The target is the SMODS and SLOG-associating 2TM effector domain-containing protein from Gammaproteobacteria.

Target sequence: MSAREYGTEQAEHFKKKADHNKKESLWCFRIIMFGTLSAPLLVGLGEGVFYAKVLPSILSAVAAFCTAWLQLRKPQELWSIYRNAQRQIEVQITHFDFNVAEYAGLDEDKKNEQLALNISDLVLETNNRWTKQVPNPSNLKLD

Starting minibinder: HHSPPRPGETEEEQQRRERAEWEAELEFFKELLKVLVLISLAVLIYLVKSGASPDRIELQAPIFIQALIAQAVIDEFVQ

Predicted starting complex, target first:
Amino acid sequence: MSAREYGTEQAEHFKKKADHNKKESLWCFRIIMFGTLSAPLLVGLGEGVFYAKVLPSILSAVAAFCTAWLQLRKPQELWSIYRNAQRQIEVQITHFDFNVAEYAGLDEDKKNEQLALNISDLVLETNNRWTKQVPNPSNLKLD
Amino acid sequence: HHSPPRPGETEEEQQRRERAEWEAELEFFKELLKVLVLISLAVLIYLVKSGASPDRIELQAPIFIQALIAQAVIDEFVQ
């Protein structure tokens, strides 16, 4: 598998993760809005135990669960992280294709090696969401 | 929702536009939720003033509190 194929596969992987987190965020917001509107209306206007007590209780509990889920998982932040990773990989592939920046003047073997390094570094950074502590304090980063 | 790239747009410009589009959607939800919180409060006041059974008031009070919590959480996301 070439480095370019690897990079394209990783960019698509992160695009799918970003889309999933955006979709999750939007569905949570929609559920919260629906529950926050419908529950008080049912309590205020509903007739009978089901429409005035059971159904509004269920709707409110689901909205509260989605509210807690947003606070705990923060899919909005994950969307941003994965989208940015996707875009950075696409930039590296574009530079590779046009032989610019880090890829200018390299033969095909060295271009492929450099792209693989850059893509693997981006993937590792994306998977580490908070600390950027160097796991191996290799002497390459002492500059 | 994000728009497709536009001709001549740099990657930095595209990222900024996509972020702005997402922030606008969040702002819409934030404003809508403010209205829903007010509706929830109005229902609570209505139940108290109309002399509704204690069961309905005891149910609507935590529903209103949940709406306030949701507003606070979503306000944090837009900030």

Every structure and every effect on binding described here was predicted by computation rather than measured.

## Mutant 1: E18Y and V43H

In the binder's first helix, E18 formed a salt bridge with target R83, and V43 rested on target P40. With E18Y and V43H, predicted binding was much weaker than for the starting design. Y18 only grazed target R87, while H43 contacted target P40 and V43, and binder S40 lost its contact with that proline. Either the missing salt bridge or the bulkier histidine could have been responsible.

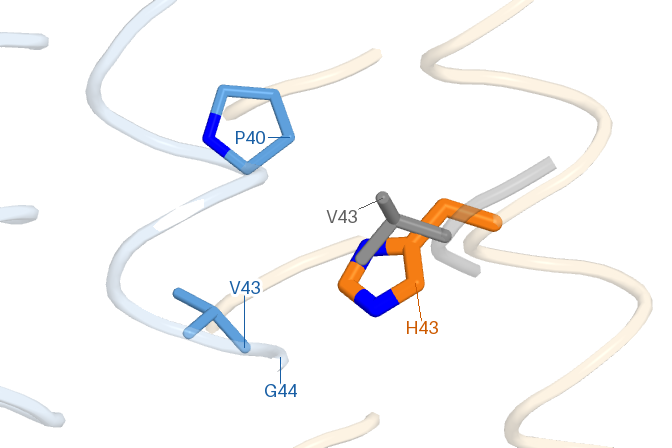
V43H beside target P40, V43 and G44, with the old side chain in gray, the new one in orange and target residues in blue. Throughout, dashed lines are the polar contacts of just the one model drawn; only those that persist from model to model count as bonds in the text.

## Mutant 2: R19H and F77Y

Binder R19 skimmed target S80, and F77, in the second helix, lay against target F29, L70 and Q76. The modelled interaction was about the same after R19H and F77Y. H19 met target W79, while Y77 hydrogen-bonded to the backbone of target L70 but left target F29, so gains and losses may have cancelled.

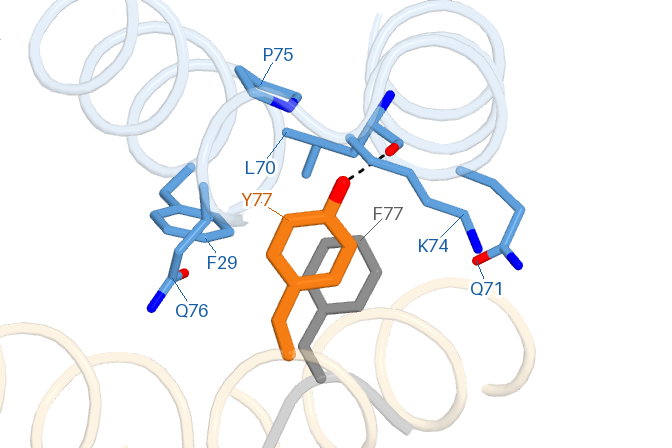
F77Y with target F29, L70 and Q76.

## Mutant 3: Q15T and Q60Y

Binder Q15 lightly brushed target R87, and Q60 sat on target P40. Q15T with Q60Y brought a large predicted loss. T15 stayed peripheral, whereas Y60 also reached target V43. Nearby contacts shifted, with binder V43 leaving target P40 and binder L36 leaving target T36, which suggests that the ring disturbed the fit of the helices.

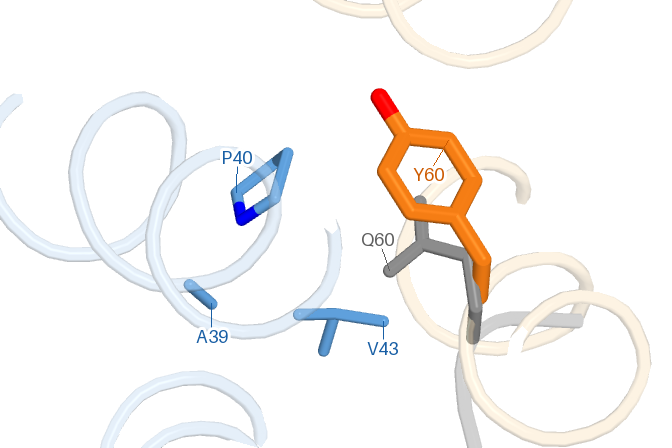
Q60Y with target A39, P40 and V43.

## Mutant 4: I63L and A67R

Midway along the second helix, binder I63 nestled against target A39 and P40, and A67 just reached target T36. Predicted binding became far weaker with I63L and A67R. The binder could not be placed reliably, so no contacts explain the result, though a long, charged arginine might fit poorly against this largely nonpolar stretch.

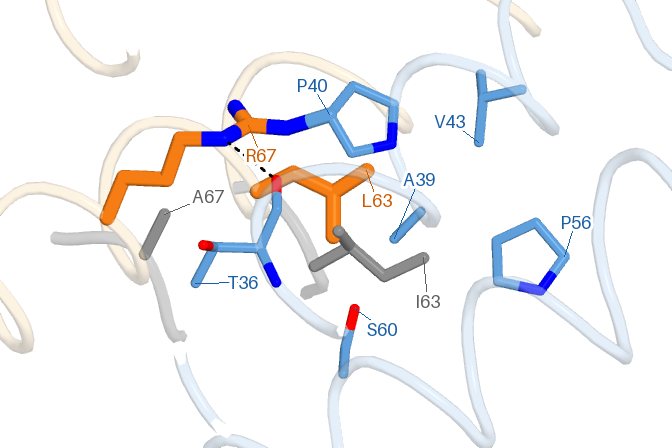
I63L and A67R with target T36, A39 and P40.

## Mutant 5: R56N and A67E

Binder R56 hydrogen-bonded to the backbone of target V43 and G46, while A67 had little contact with target T36. R56N plus A67E made the modelled interaction weaker. N56 lost those hydrogen bonds, and E67 pressed against target T36. Asparagine was probably too short to reach the backbone, although the new charge at position 67 may also have hurt.

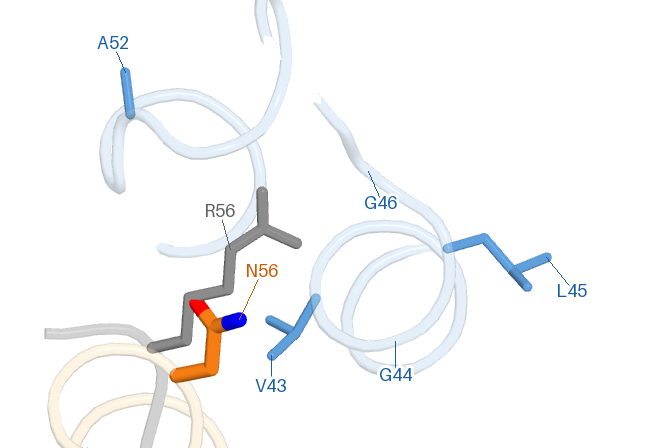
R56N with target V43, G44 and G46.

## Mutant 6: I39R and L59F

Binder I39 lay at the edge of target L37 and L41, and L59 fitted against target V43, K53 and P56. The result of I39R and L59F was a large predicted loss. No dependable model of the complex emerged. A charge beside the leucines and crowding by the phenylalanine are both plausible causes, but neither was tested alone.

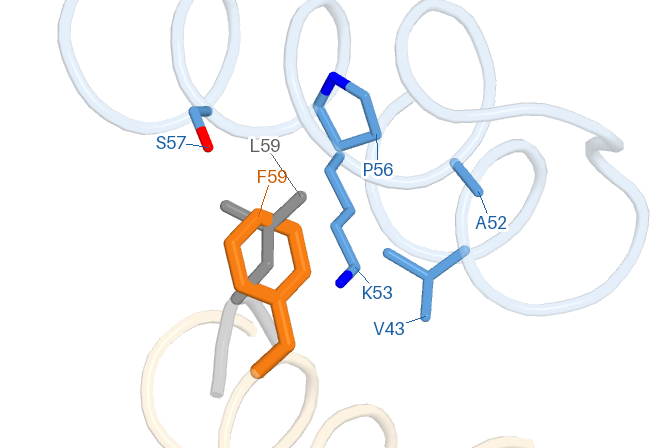
L59F with target V43, K53 and P56.

## Mutant 7: E11Y and F29W

Binder E11 scarcely met target V91, while binder F29 covered target L26, F29 and M33. E11Y and F29W left predicted binding essentially unchanged. Y11 settled on target R87 and V91, and W29 traded target L26 for R30. Extra aromatic surface apparently offered no net benefit.

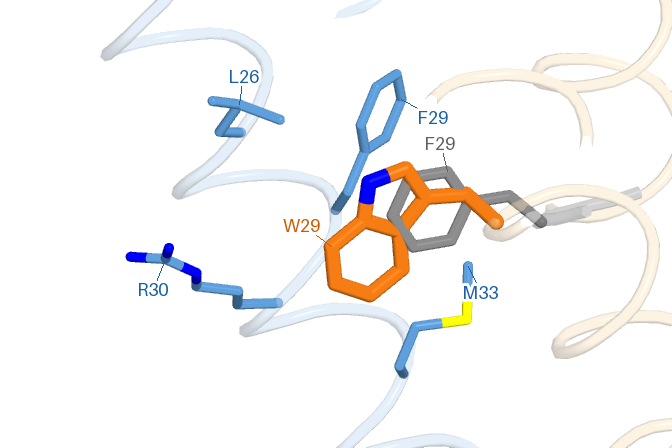
Binder F29W with target L26, F29, R30 and M33.

## Mutant 8: E11R and R56K

E11R replaced the binder glutamate near target V91, and R56K replaced the arginine bonded to the backbone of target V43 and G46. The modelled interaction held steady. R11 only grazed target E90, and K56 preserved the backbone hydrogen bonds. Lysine, unlike asparagine, seemed long enough to stand in for arginine. The starting design remained the running best.

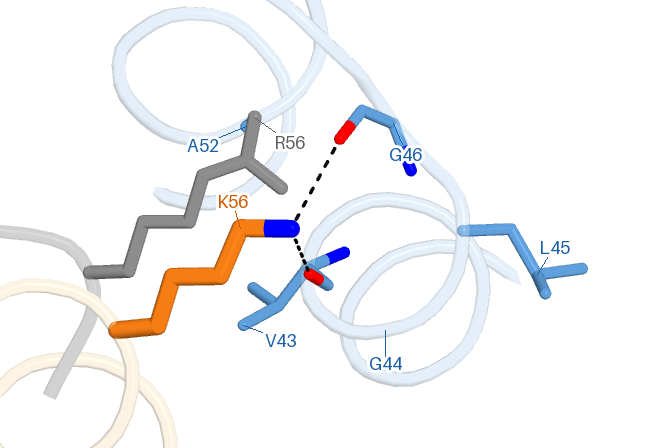
R56K with target V43, G44 and G46.

## Mutant 9: W22Y and F29Y

Binder W22 sat among target K22, S25, L26, Q76 and W79, and binder F29 touched target L26, F29 and M33. With W22Y and F29Y, predicted binding was stronger, and this mutant became the running best.

Y22 kept most of the tryptophan's neighbours and hydrogen-bonded to target Q76. Y29 lay against target F29, R30 and M33 and hydrogen-bonded to R30. Tyrosine probably suited this mixed surface because its ring covers nonpolar atoms while its hydroxyl reaches polar ones. Neither mutation can be credited separately.

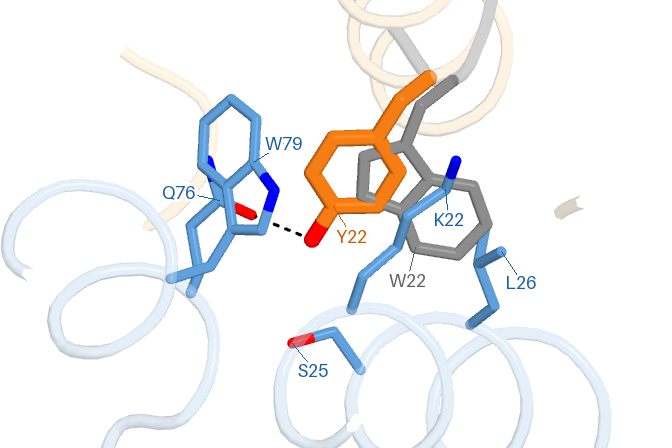
W22Y with target K22, S25, L26, Q76 and W79, the old binder superimposed on the new pose.

## Mutant 10: L26W and I63M

Binder L26 leaned on target F29, and I63 on target A39 and P40. Adding L26W and I63M to the running best made the modelled interaction much weaker. W26 hydrogen-bonded to target Q76, and M63 left target P40 while reaching V43, P56 and S60. Binder L32 and I74 lost contact with target M33 and I32, respectively, so the longer side chains may have made their new contacts at the expense of the surrounding fit.

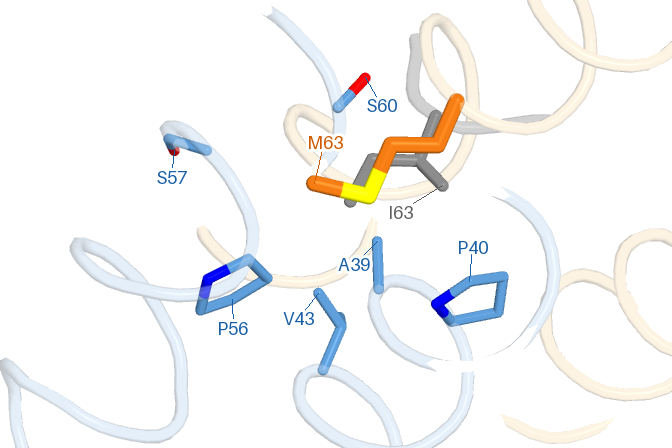
I63M with target A39, P40, V43, P56 and S60.

## Mutant 11: L33I

Binder L33, in the first helix, touched target M33 and T36. L33I produced neither a clear predicted gain nor a loss, and the running best stayed as it was. I33 kept the same partners, as might be expected of a similarly sized hydrophobic residue, although binder Y29 no longer lay against target R30.

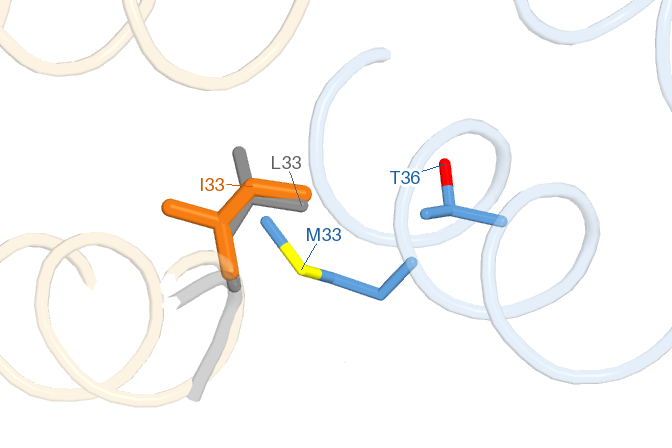
L33I with target M33 and T36.

## Mutant 12: L33I and F77Q

L33I, next to target M33 and T36, was now paired with F77Q. In the running best, binder F77 contacted target L70, Q71 and K74. The pair gave a predicted gain, and both mutations were carried forward.

I33 again kept its partners, while Q77 rested on target L70 and hydrogen-bonded to its backbone. Since L33I alone was neutral, F77Q probably made the difference. A flexible, polar side chain may suit this end of the interface. The hydrogen bond is an incomplete explanation, however, because Y77 also made it in mutant 2 without a gain.

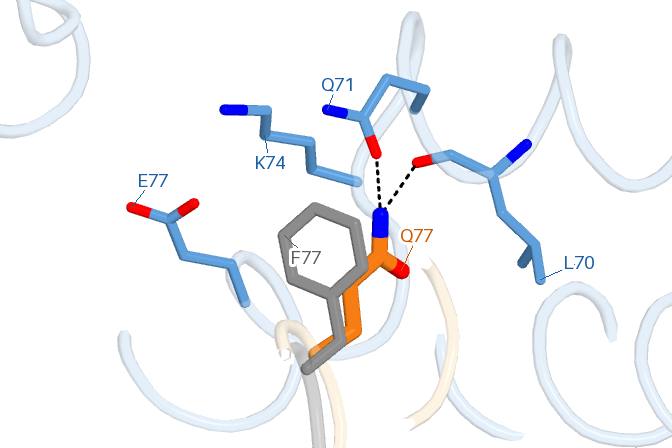
F77Q with target L70, Q71 and K74.

## Mutant 13: E11K and L59V

Binder E11 had no lasting target contact, and L59 touched target V43 and K53. Predicted binding stayed level with E11K and L59V, and neither was kept. K11 remained free, V59 retained only target K53, and binder I63 picked up target P56, perhaps compensating for the smaller side chain.

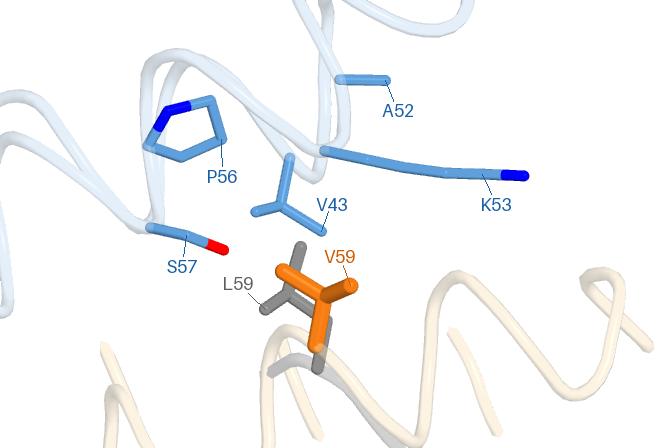
L59V with target V43, K53 and P56.

## Mutant 14: R19D

Binder R19 lay on target W79, with its positive charge close to that of target R83. The modelled interaction got stronger with R19D, which joined the running best. D19 still touched W79 and formed salt bridges with target K22, R83 and R87. This single mutation most likely worked by turning repulsion into attraction at a basic patch, even though binder R16 now sat near target R87.

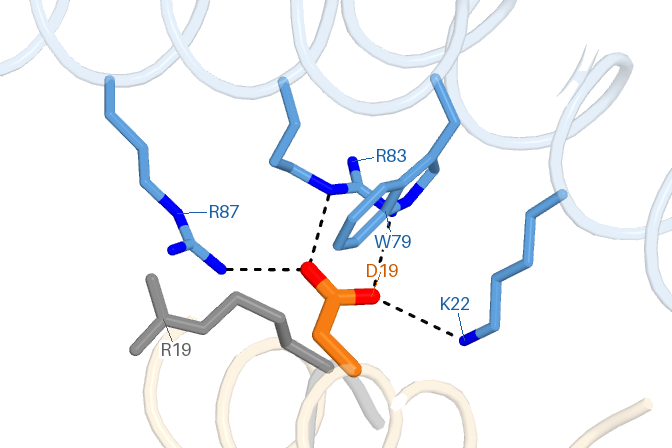
R19D with target K22, W79, R83 and R87.

## Mutant 15: L32I and L59I

Binder L32 contacted target M33, and L59 contacted target V43 and K53. L32I and L59I made little difference to predicted binding and were not retained. Binder I32 stayed on M33, while I59 lost target V43 and binder I63 gained target P56. Both positions appeared to tolerate modest aliphatic changes.

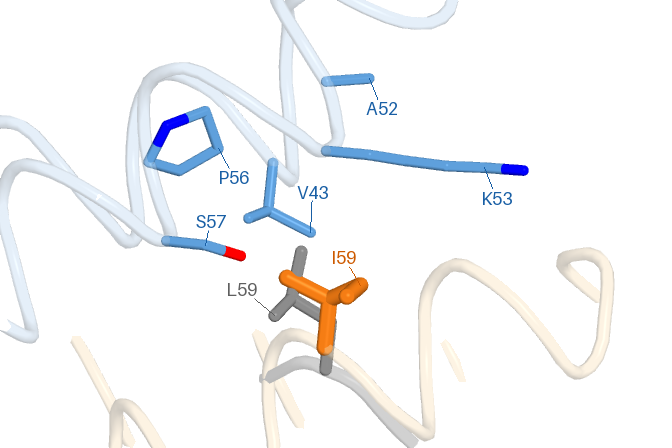
L59I with target V43, K53 and P56.

## Mutant 16: Q66D

Binder Q66 hydrogen-bonded to target T36 and S60 and rested against A64. After Q66D, the modelled interaction was comparable, and glutamine stayed in the running best. The shorter D66 kept only the bond to target S60, suggesting that the other contacts contributed little overall.

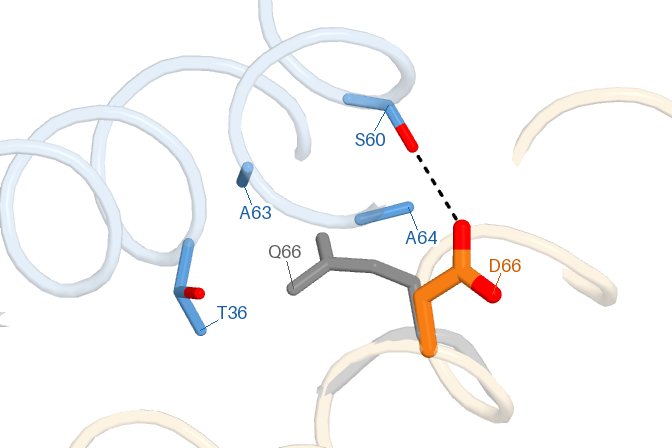
Q66D with target T36, S60 and A64.

## Mutant 17: V43G

V43G removed the binder side chain that sat on target P40 from the first helix. Predicted binding was about the same, and the mutation was not kept. G43 made no persistent target contact, so the valine seemed dispensable, perhaps because other binder residues also covered the proline.

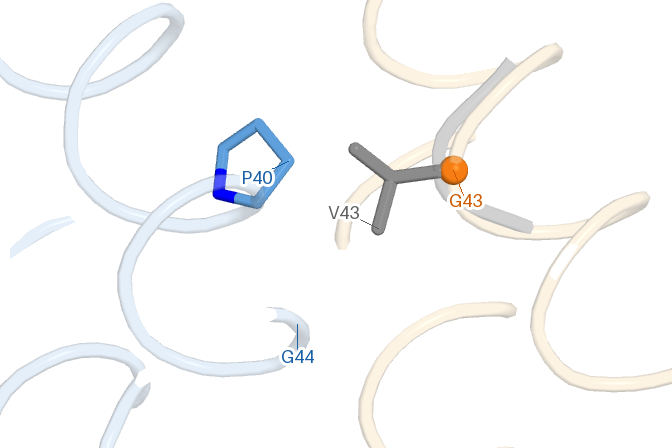
Binder V43G with target P40 and G44.

## The overall best and what the predictions favor

Mutant 14 was the best of the series, carrying R19D, W22Y, F29Y, L33I and F77Q. Its predicted binding was much stronger than that of the starting design, and its interface was modelled with confidence.

Final sequence: HHSPPRPGETEEEQQRREDAEYEAELEFYKELIKVLVLISLAVLIYLVKSGASPDRIELQAPIFIQALIAQAVIDEQVQ

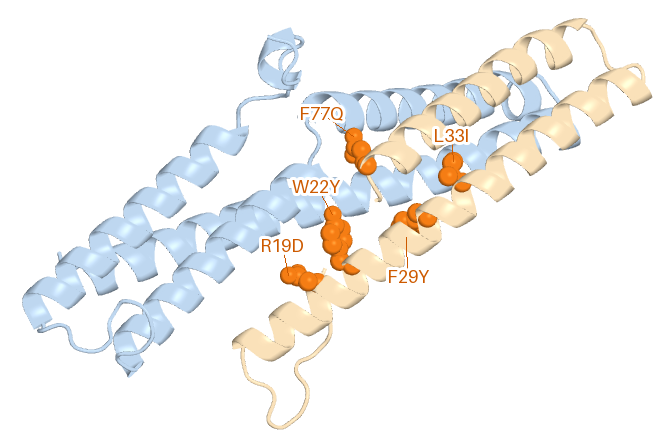
The whole final complex, with the target in pale blue, the binder in pale orange and side chains that differ from the start as orange spheres.

On the binder's first helix, the predictions favor an acidic residue at position 19, facing target K22, R83 and R87. They also favor tyrosines at binder positions 22 and 29, tested as a pair, where ring packing can combine with hydrogen bonding.

Through the middle, they favor keeping moderately sized aliphatic side chains at binder positions 26, 32, 33, 36, 59 and 63, against the target helix running from F29 to V43. On the second helix, they favor a long hydrogen-bond donor, arginine or lysine, at position 56 for the backbone of target V43 and G46, and glutamine at position 77 beside target L70. Binder position 11 tolerated varied residues, 43 accepted glycine and 66 accepted aspartate.

The predictions argue against larger or longer side chains at binder positions 26, 43, 59, 60 and 63, charges at 39 and 67, a short side chain at 56 and loss of the glutamate at 18. Each of these warnings comes from a double mutant, so the blame on any one position remains uncertain.